# A helical minibinder against an ArsR family regulator

A lone tryptophan, set in a helix among leucines and polar residues, was the landmark of this site on an ArsR family transcriptional regulator from Ligilactobacillus. All structures and binding effects described here were computed, so they are plausible estimates and not measurements.

Target sequence: MTKEEKMEQIKLSFENLSQLFEVLSDQNRQHLIYTLFSLPCKSKGGVRVGEITEKTHLSRPAVSHHLKLLKQVGIVGMRKEGTKNFYYLETNTQQWHDLSELSQDIISLIQEINLGEEN

Starting binder, 94 residues: SERRRRRRERYAAAFESVANFFNAIANGRPPDREALDRLYRIIQELRPEIPPEQAERFEELYRRIREGDPEAYALFALLAAMILLYLFFRDLSQ

Binder Phe22, Ile25 and Leu78 gathered around that tryptophan, target Trp96. The binder's helix 1 followed the target's C-terminal helix, helix 3 met target Tyr34, and helix 4 covered a hydrophobic stretch including target Phe21, Leu24 and Ile33. Every substitution was made in the binder, on the running best, which at first was the starting design.

## The flanking helices

Glu53Met left predicted binding about the same. Methionine rested against target Gln27, which the glutamate had only grazed from helix 3, but the closer contact brought no evident benefit and was not kept.

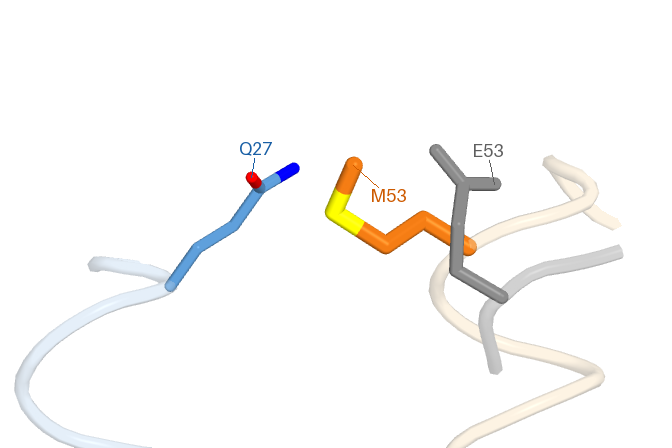
Glu53Met beside target Gln27, with the old side chain gray, the new one orange and target residues blue. Only one of the repeated predictions is pictured each time, with dashes for its possible hydrogen bonds; the discussion ignores those that don't recur across predictions.

Glu16Phe + Glu53Arg was also expected to leave affinity unchanged, and was set aside. Phe16 made fuller contact with target Ile107, while Arg53 hardly reached target Gln27. Binder Glu60 and Leu79 lost some packing, perhaps offsetting the gain.

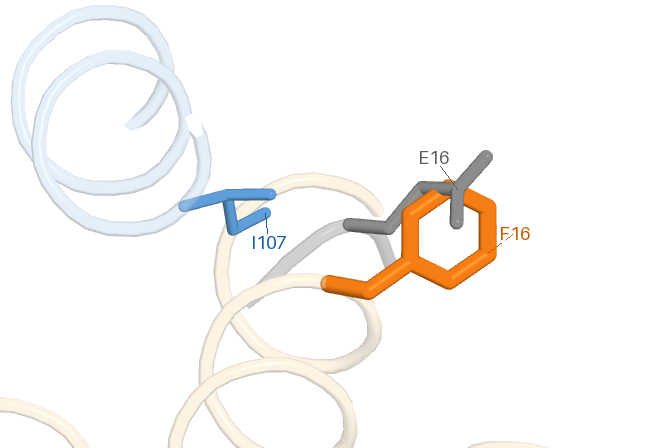
Glu16Phe beside target Ile107.

Ala19Leu + Glu60Arg was predicted to bind more weakly and was dropped. The Ala19 backbone had hydrogen-bonded to target Ser100, and Glu60 to target Tyr34. Leucine may have crowded a close approach between helices, but the mutant could not be placed reliably, leaving the cause uncertain.

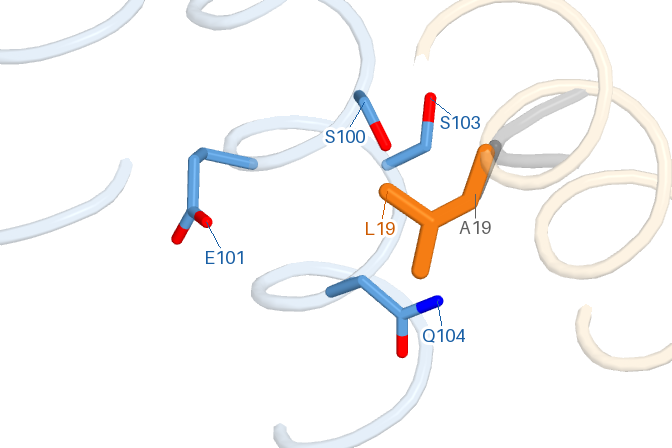
Ala19Leu, laid onto the earlier pose, near target Ser100, Ser103 and Gln104.

## The central faces of helices 1 and 4

With Leu75Phe + Ala81Leu, the modelled interface improved, and the mutant became the running best. Leu75 had touched target Ile33 and Tyr34; the larger phenylalanine reached target Ile33, Phe37, Ile75 and Leu89. Leu81 met target Phe21, where alanine had made no lasting contact, and binder Leu85 and Phe89 gained target Phe14. Both substitutions plausibly buried more hydrophobic surface, though their shares could not be separated.

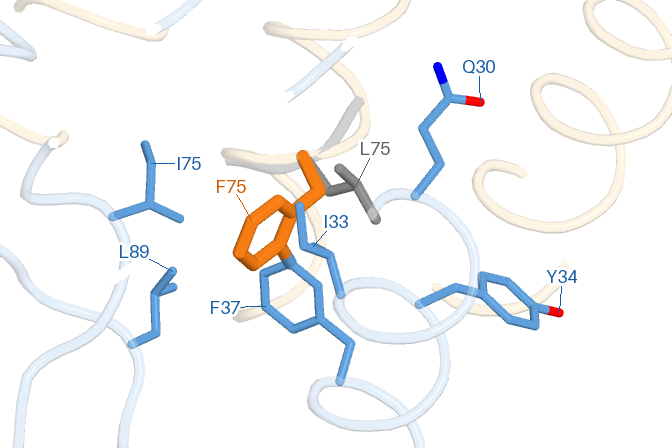
Leu75Phe among target Ile33, Tyr34, Phe37, Ile75 and Leu89.

Asn23Glu made no appreciable difference to predicted affinity and was not retained. Asparagine had skimmed target Ser100, whereas glutamate hydrogen-bonded to both Ser100 and His97 of the target. Such bonds may only repay the cost of taking a charged group out of water.

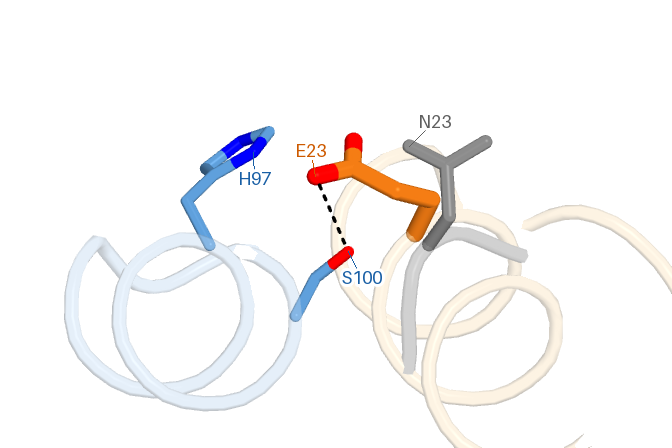
Asn23Glu with target His97 and Ser100.

Phe15Glu + Ala19Thr was expected to reduce affinity sharply and was discarded. Phe15 had lain against target Ser103, Ile106 and Ile107, and Ala19 close to target Ser100 and Gln104. No dependable arrangement emerged for the mutant. A charge facing two isoleucines, or a branched residue in a tight space, could have been responsible.

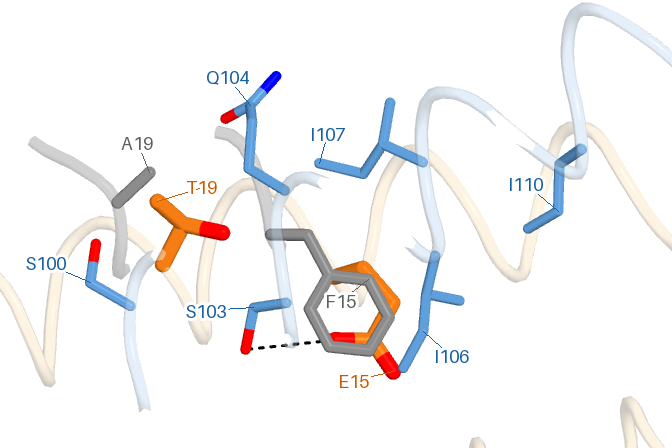
Phe15Glu + Ala19Thr facing target Ser100, Ser103, Gln104, Ile106 and Ile107.

The modelled interface deteriorated with Ala12Met + Phe75Glu, so the running best stood. Met12 added target Ile107 and Gln111 to alanine's contact with Ile110. Glu75 touched target Tyr34 and Phe37 but gave up target Ile33, Ile75 and Leu89, suggesting that a carboxylate suited this hydrophobic patch poorly.

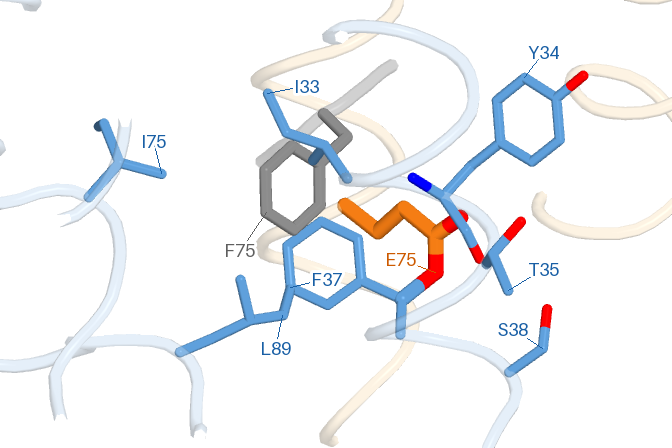
Phe75Glu among target Ile33, Tyr34, Phe37, Ile75 and Leu89.

## The two ends of helix 4

Glu71Leu was predicted to bind about as tightly as the running best, which stayed in place. Leucine leaned on target Phe37 as glutamate had, while binder Glu60 and Arg64 lost packing against target Tyr34 and Ser38.

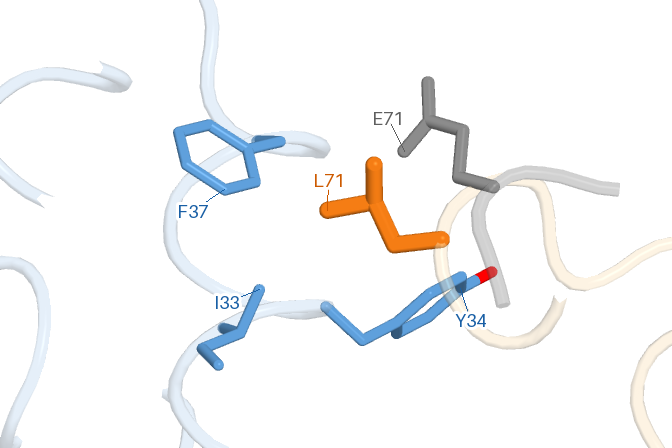
Glu71Leu near target Ile33, Tyr34 and Phe37, with the old binder laid onto the new pose.

Weaker binding was predicted for Phe75Tyr + Phe89Met, and neither was kept. Tyr75 held target Ile33 and Phe37 but lost target Ile75 and Leu89, possibly because its hydroxyl fitted badly among nonpolar groups. Met89 lost the contact its aromatic predecessor had made with target Phe14. Either loss might have mattered.

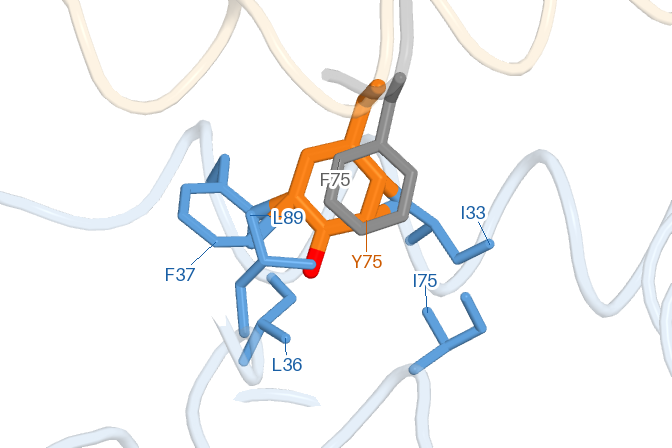
Phe75Tyr among target Ile33, Phe37, Ile75 and Leu89.

Leu85Glu + Phe89Leu was expected to reduce affinity and was rejected. Leu85 had bridged target Phe14 and Phe21, but glutamate retained only Phe14. Binder residue 89 shifted from target Phe14 to Met7 and Lys11. The two target rings probably lost useful hydrophobic cover.

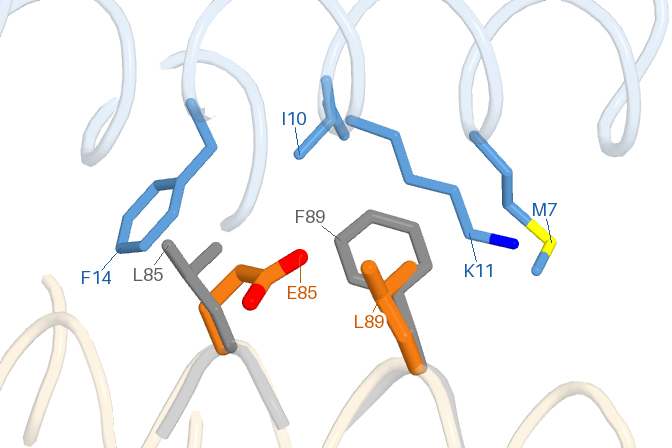
Leu85Glu + Phe89Leu near target Met7, Ile10, Lys11 and Phe14, with the old binder superimposed.

## Helices 3 and 4 along target residues 21 to 37

Leu61Tyr was predicted to bind more tightly and became the running best. Leucine had by then no stable target contact. Tyrosine lay against target Tyr34 and hydrogen-bonded to the backbone of target His31, so a long ring with a polar tip apparently suited this partly polar edge.

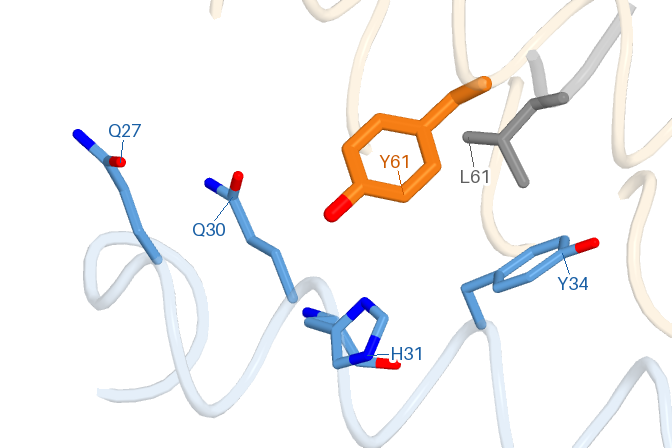
Leu61Tyr with target Gln27, Gln30, His31 and Tyr34.

With Asn23Glu + Met82Arg, the modelled interface deteriorated greatly, and the pair was dropped. Glu23 again bonded to target His97 and Ser100. Met82 had contacted target Leu24 and Ser25, whereas arginine kept only Ser25 and formed no salt bridge. An unpaired charge may have been costly, as may the withdrawal of binder Ala26 and Ala74 from target Trp96.

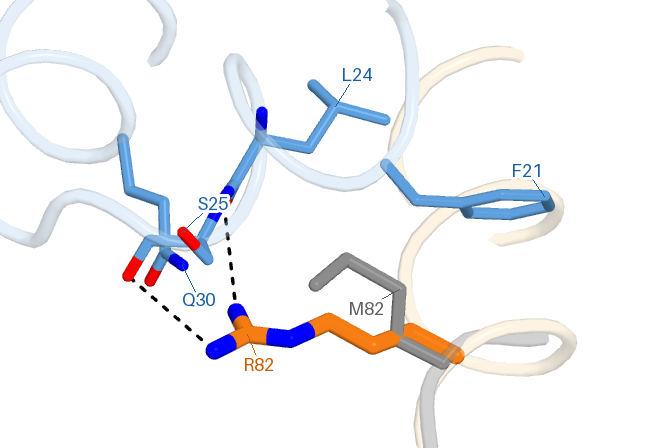
Met82Arg near target Phe21, Leu24, Ser25 and Gln30.

Asn23Glu + Glu71Leu was predicted to bind more weakly and was not adopted, although each substitution had been neutral in an earlier background. Glu23 bonded to target Ser100, and Leu71 added target Phe37 to an existing contact with target Leu89. Binder Ala26 and Ala74 again left target Trp96, but the contacts gave no clear explanation.

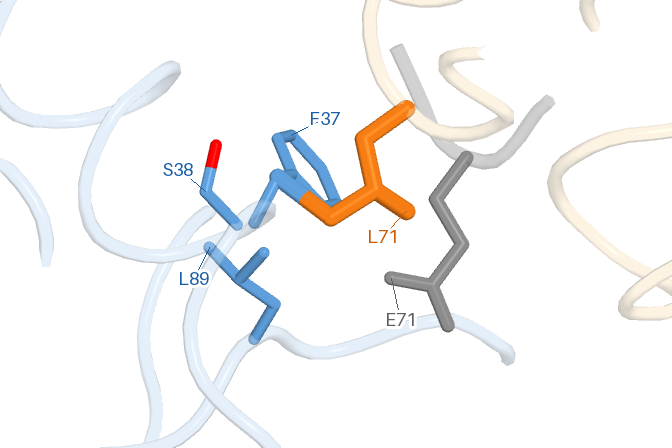
Glu71Leu near target Phe37, Ser38 and Leu89, with the old binder superimposed.

Glu71Leu + Met82Arg was expected to enhance affinity, and both entered the running best. Residue 71 exchanged target Leu89 for target Ile33, Tyr34 and Phe37. Residue 82 left target Leu24 and Ser25, lay along target Phe21 and formed a salt bridge with target Glu22. Unlike in the earlier arginine mutant, its charge had a partner. Neither substitution had helped before, so their value seemed to depend on the combination.

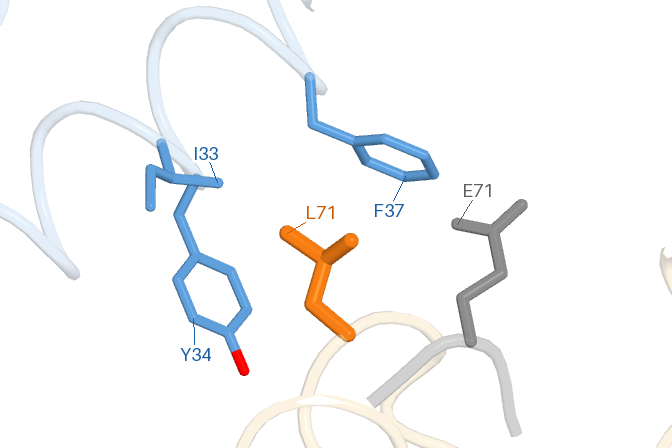
Glu71Leu against target Ile33, Tyr34 and Phe37, with the old binder superimposed.

## The target's N-terminal helices

Arg82Leu + Phe89Trp was predicted to bind far more weakly and was discarded. Leu82 touched target Phe21 and Leu24 but could not pair with target Glu22. Trp89 kept target Ile10 and Phe14 while losing Lys11. Hydrogen bonds from binder Tyr61 and Asp69 to target Gln30 and Tyr34 also vanished, so lost polar contacts were a plausible cause.

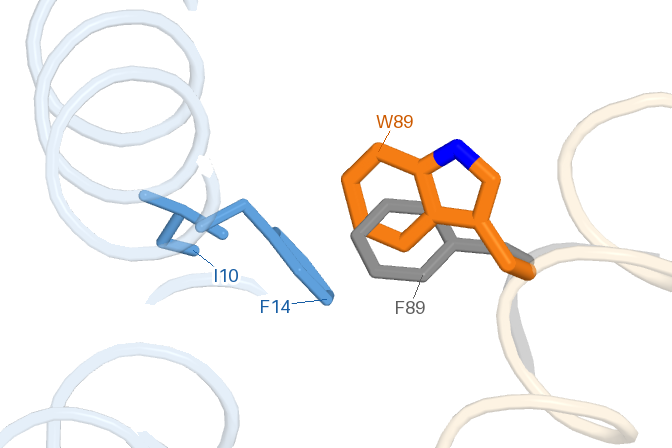
Phe89Trp beside target Ile10 and Phe14, with the old binder superimposed.

Expected affinity held steady with Phe89Ile + Leu92Thr, which was not carried forward. Ile89 preserved the contacts with target Ile10, Lys11 and Phe14, and Thr92 still met target Met7. A ring at binder position 89 thus appeared dispensable if the same surface stayed covered.

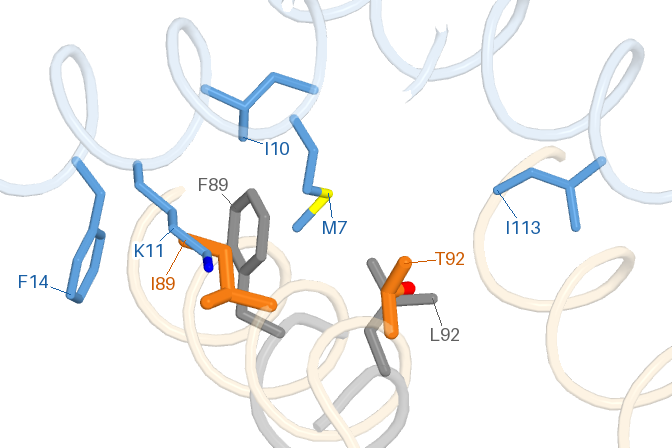
Phe89Ile + Leu92Thr with target Met7, Ile10, Lys11 and Phe14.

The reversion Tyr61Leu brought a large fall in predicted affinity, so tyrosine stayed. Its hydrogen bond, now to target Gln30, disappeared, and leucine found no lasting partner. This supported the inference that the position needed reach and a polar tip.

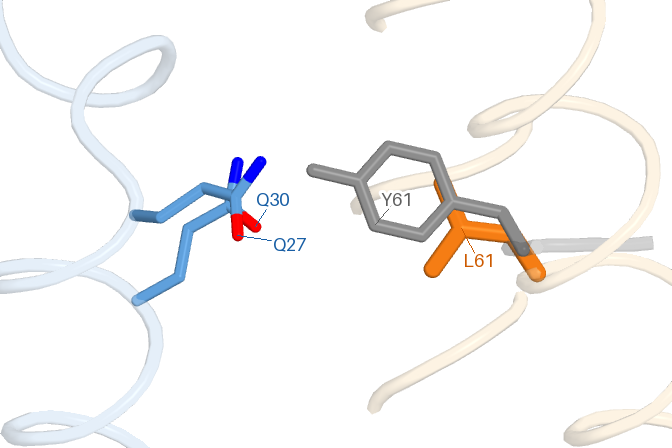
Tyr61Leu near target Gln27 and Gln30.

Arg82Phe made the modelled interface deteriorate markedly, and arginine was retained. Phenylalanine only brushed target Phe21 and forfeited the salt bridge to target Glu22, while binder Tyr61 and Asp69 again lost their hydrogen bonds. Hydrophobic bulk apparently could not replace a paired charge.

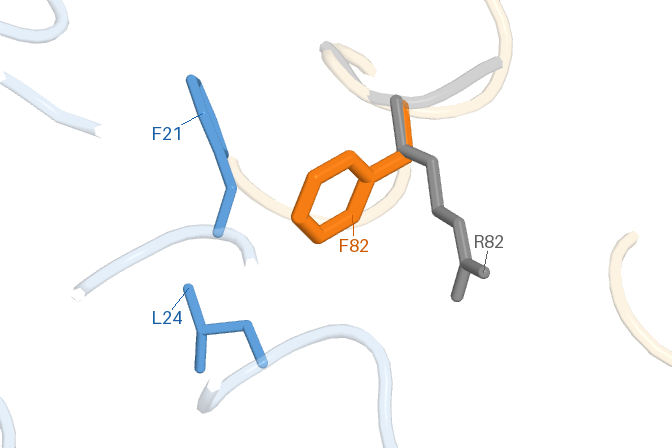
Arg82Phe near target Phe21 and Leu24, with the old binder superimposed.

## The interface as a whole

The best design carried Leu61Tyr + Glu71Leu + Leu75Phe + Ala81Leu + Met82Arg. It was predicted to bind far more tightly than the start, with a confidently modelled interface.

Final binder: SERRRRRRERYAAAFESVANFFNAIANGRPPDREALDRLYRIIQELRPEIPPEQAERFEEYYRRIREGDPLAYAFFALLALRILLYLFFRDLSQ

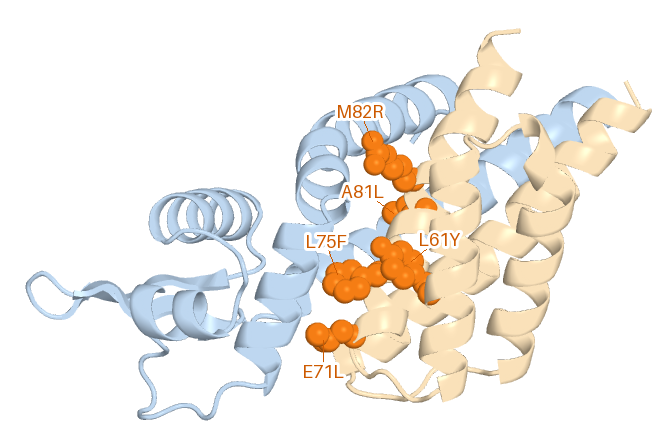
The final complex, with the target pale blue, the binder pale orange and side chains that differ from the start as orange spheres.

The predictions favored a hydrophobic face on binder helix 4: phenylalanine at 75 against target Ile33, leucines at 81 and 85 over target Phe21, and phenylalanine or isoleucine at 89 against target Phe14. Helix 1 kept its original residues, with Phe15 on target Ile106 and Ile107, a small Ala19, Phe22 on target Trp96, and Arg5 and Arg8 paired with target Glu118 and Glu117.

Beside that core, the predictions favored long side chains with specific polar partners: binder Tyr61 reaching target Gln30, and binder Arg82, accompanied by Leu71, reaching target Glu22. They disfavored leucine at 61, phenylalanine in place of the paired arginine, and mutants that included glutamate at 15, 75 or 85, tyrosine at 75 or a larger residue at 19. Extra contacts from binder positions 16, 23 and 53 brought no predicted gain.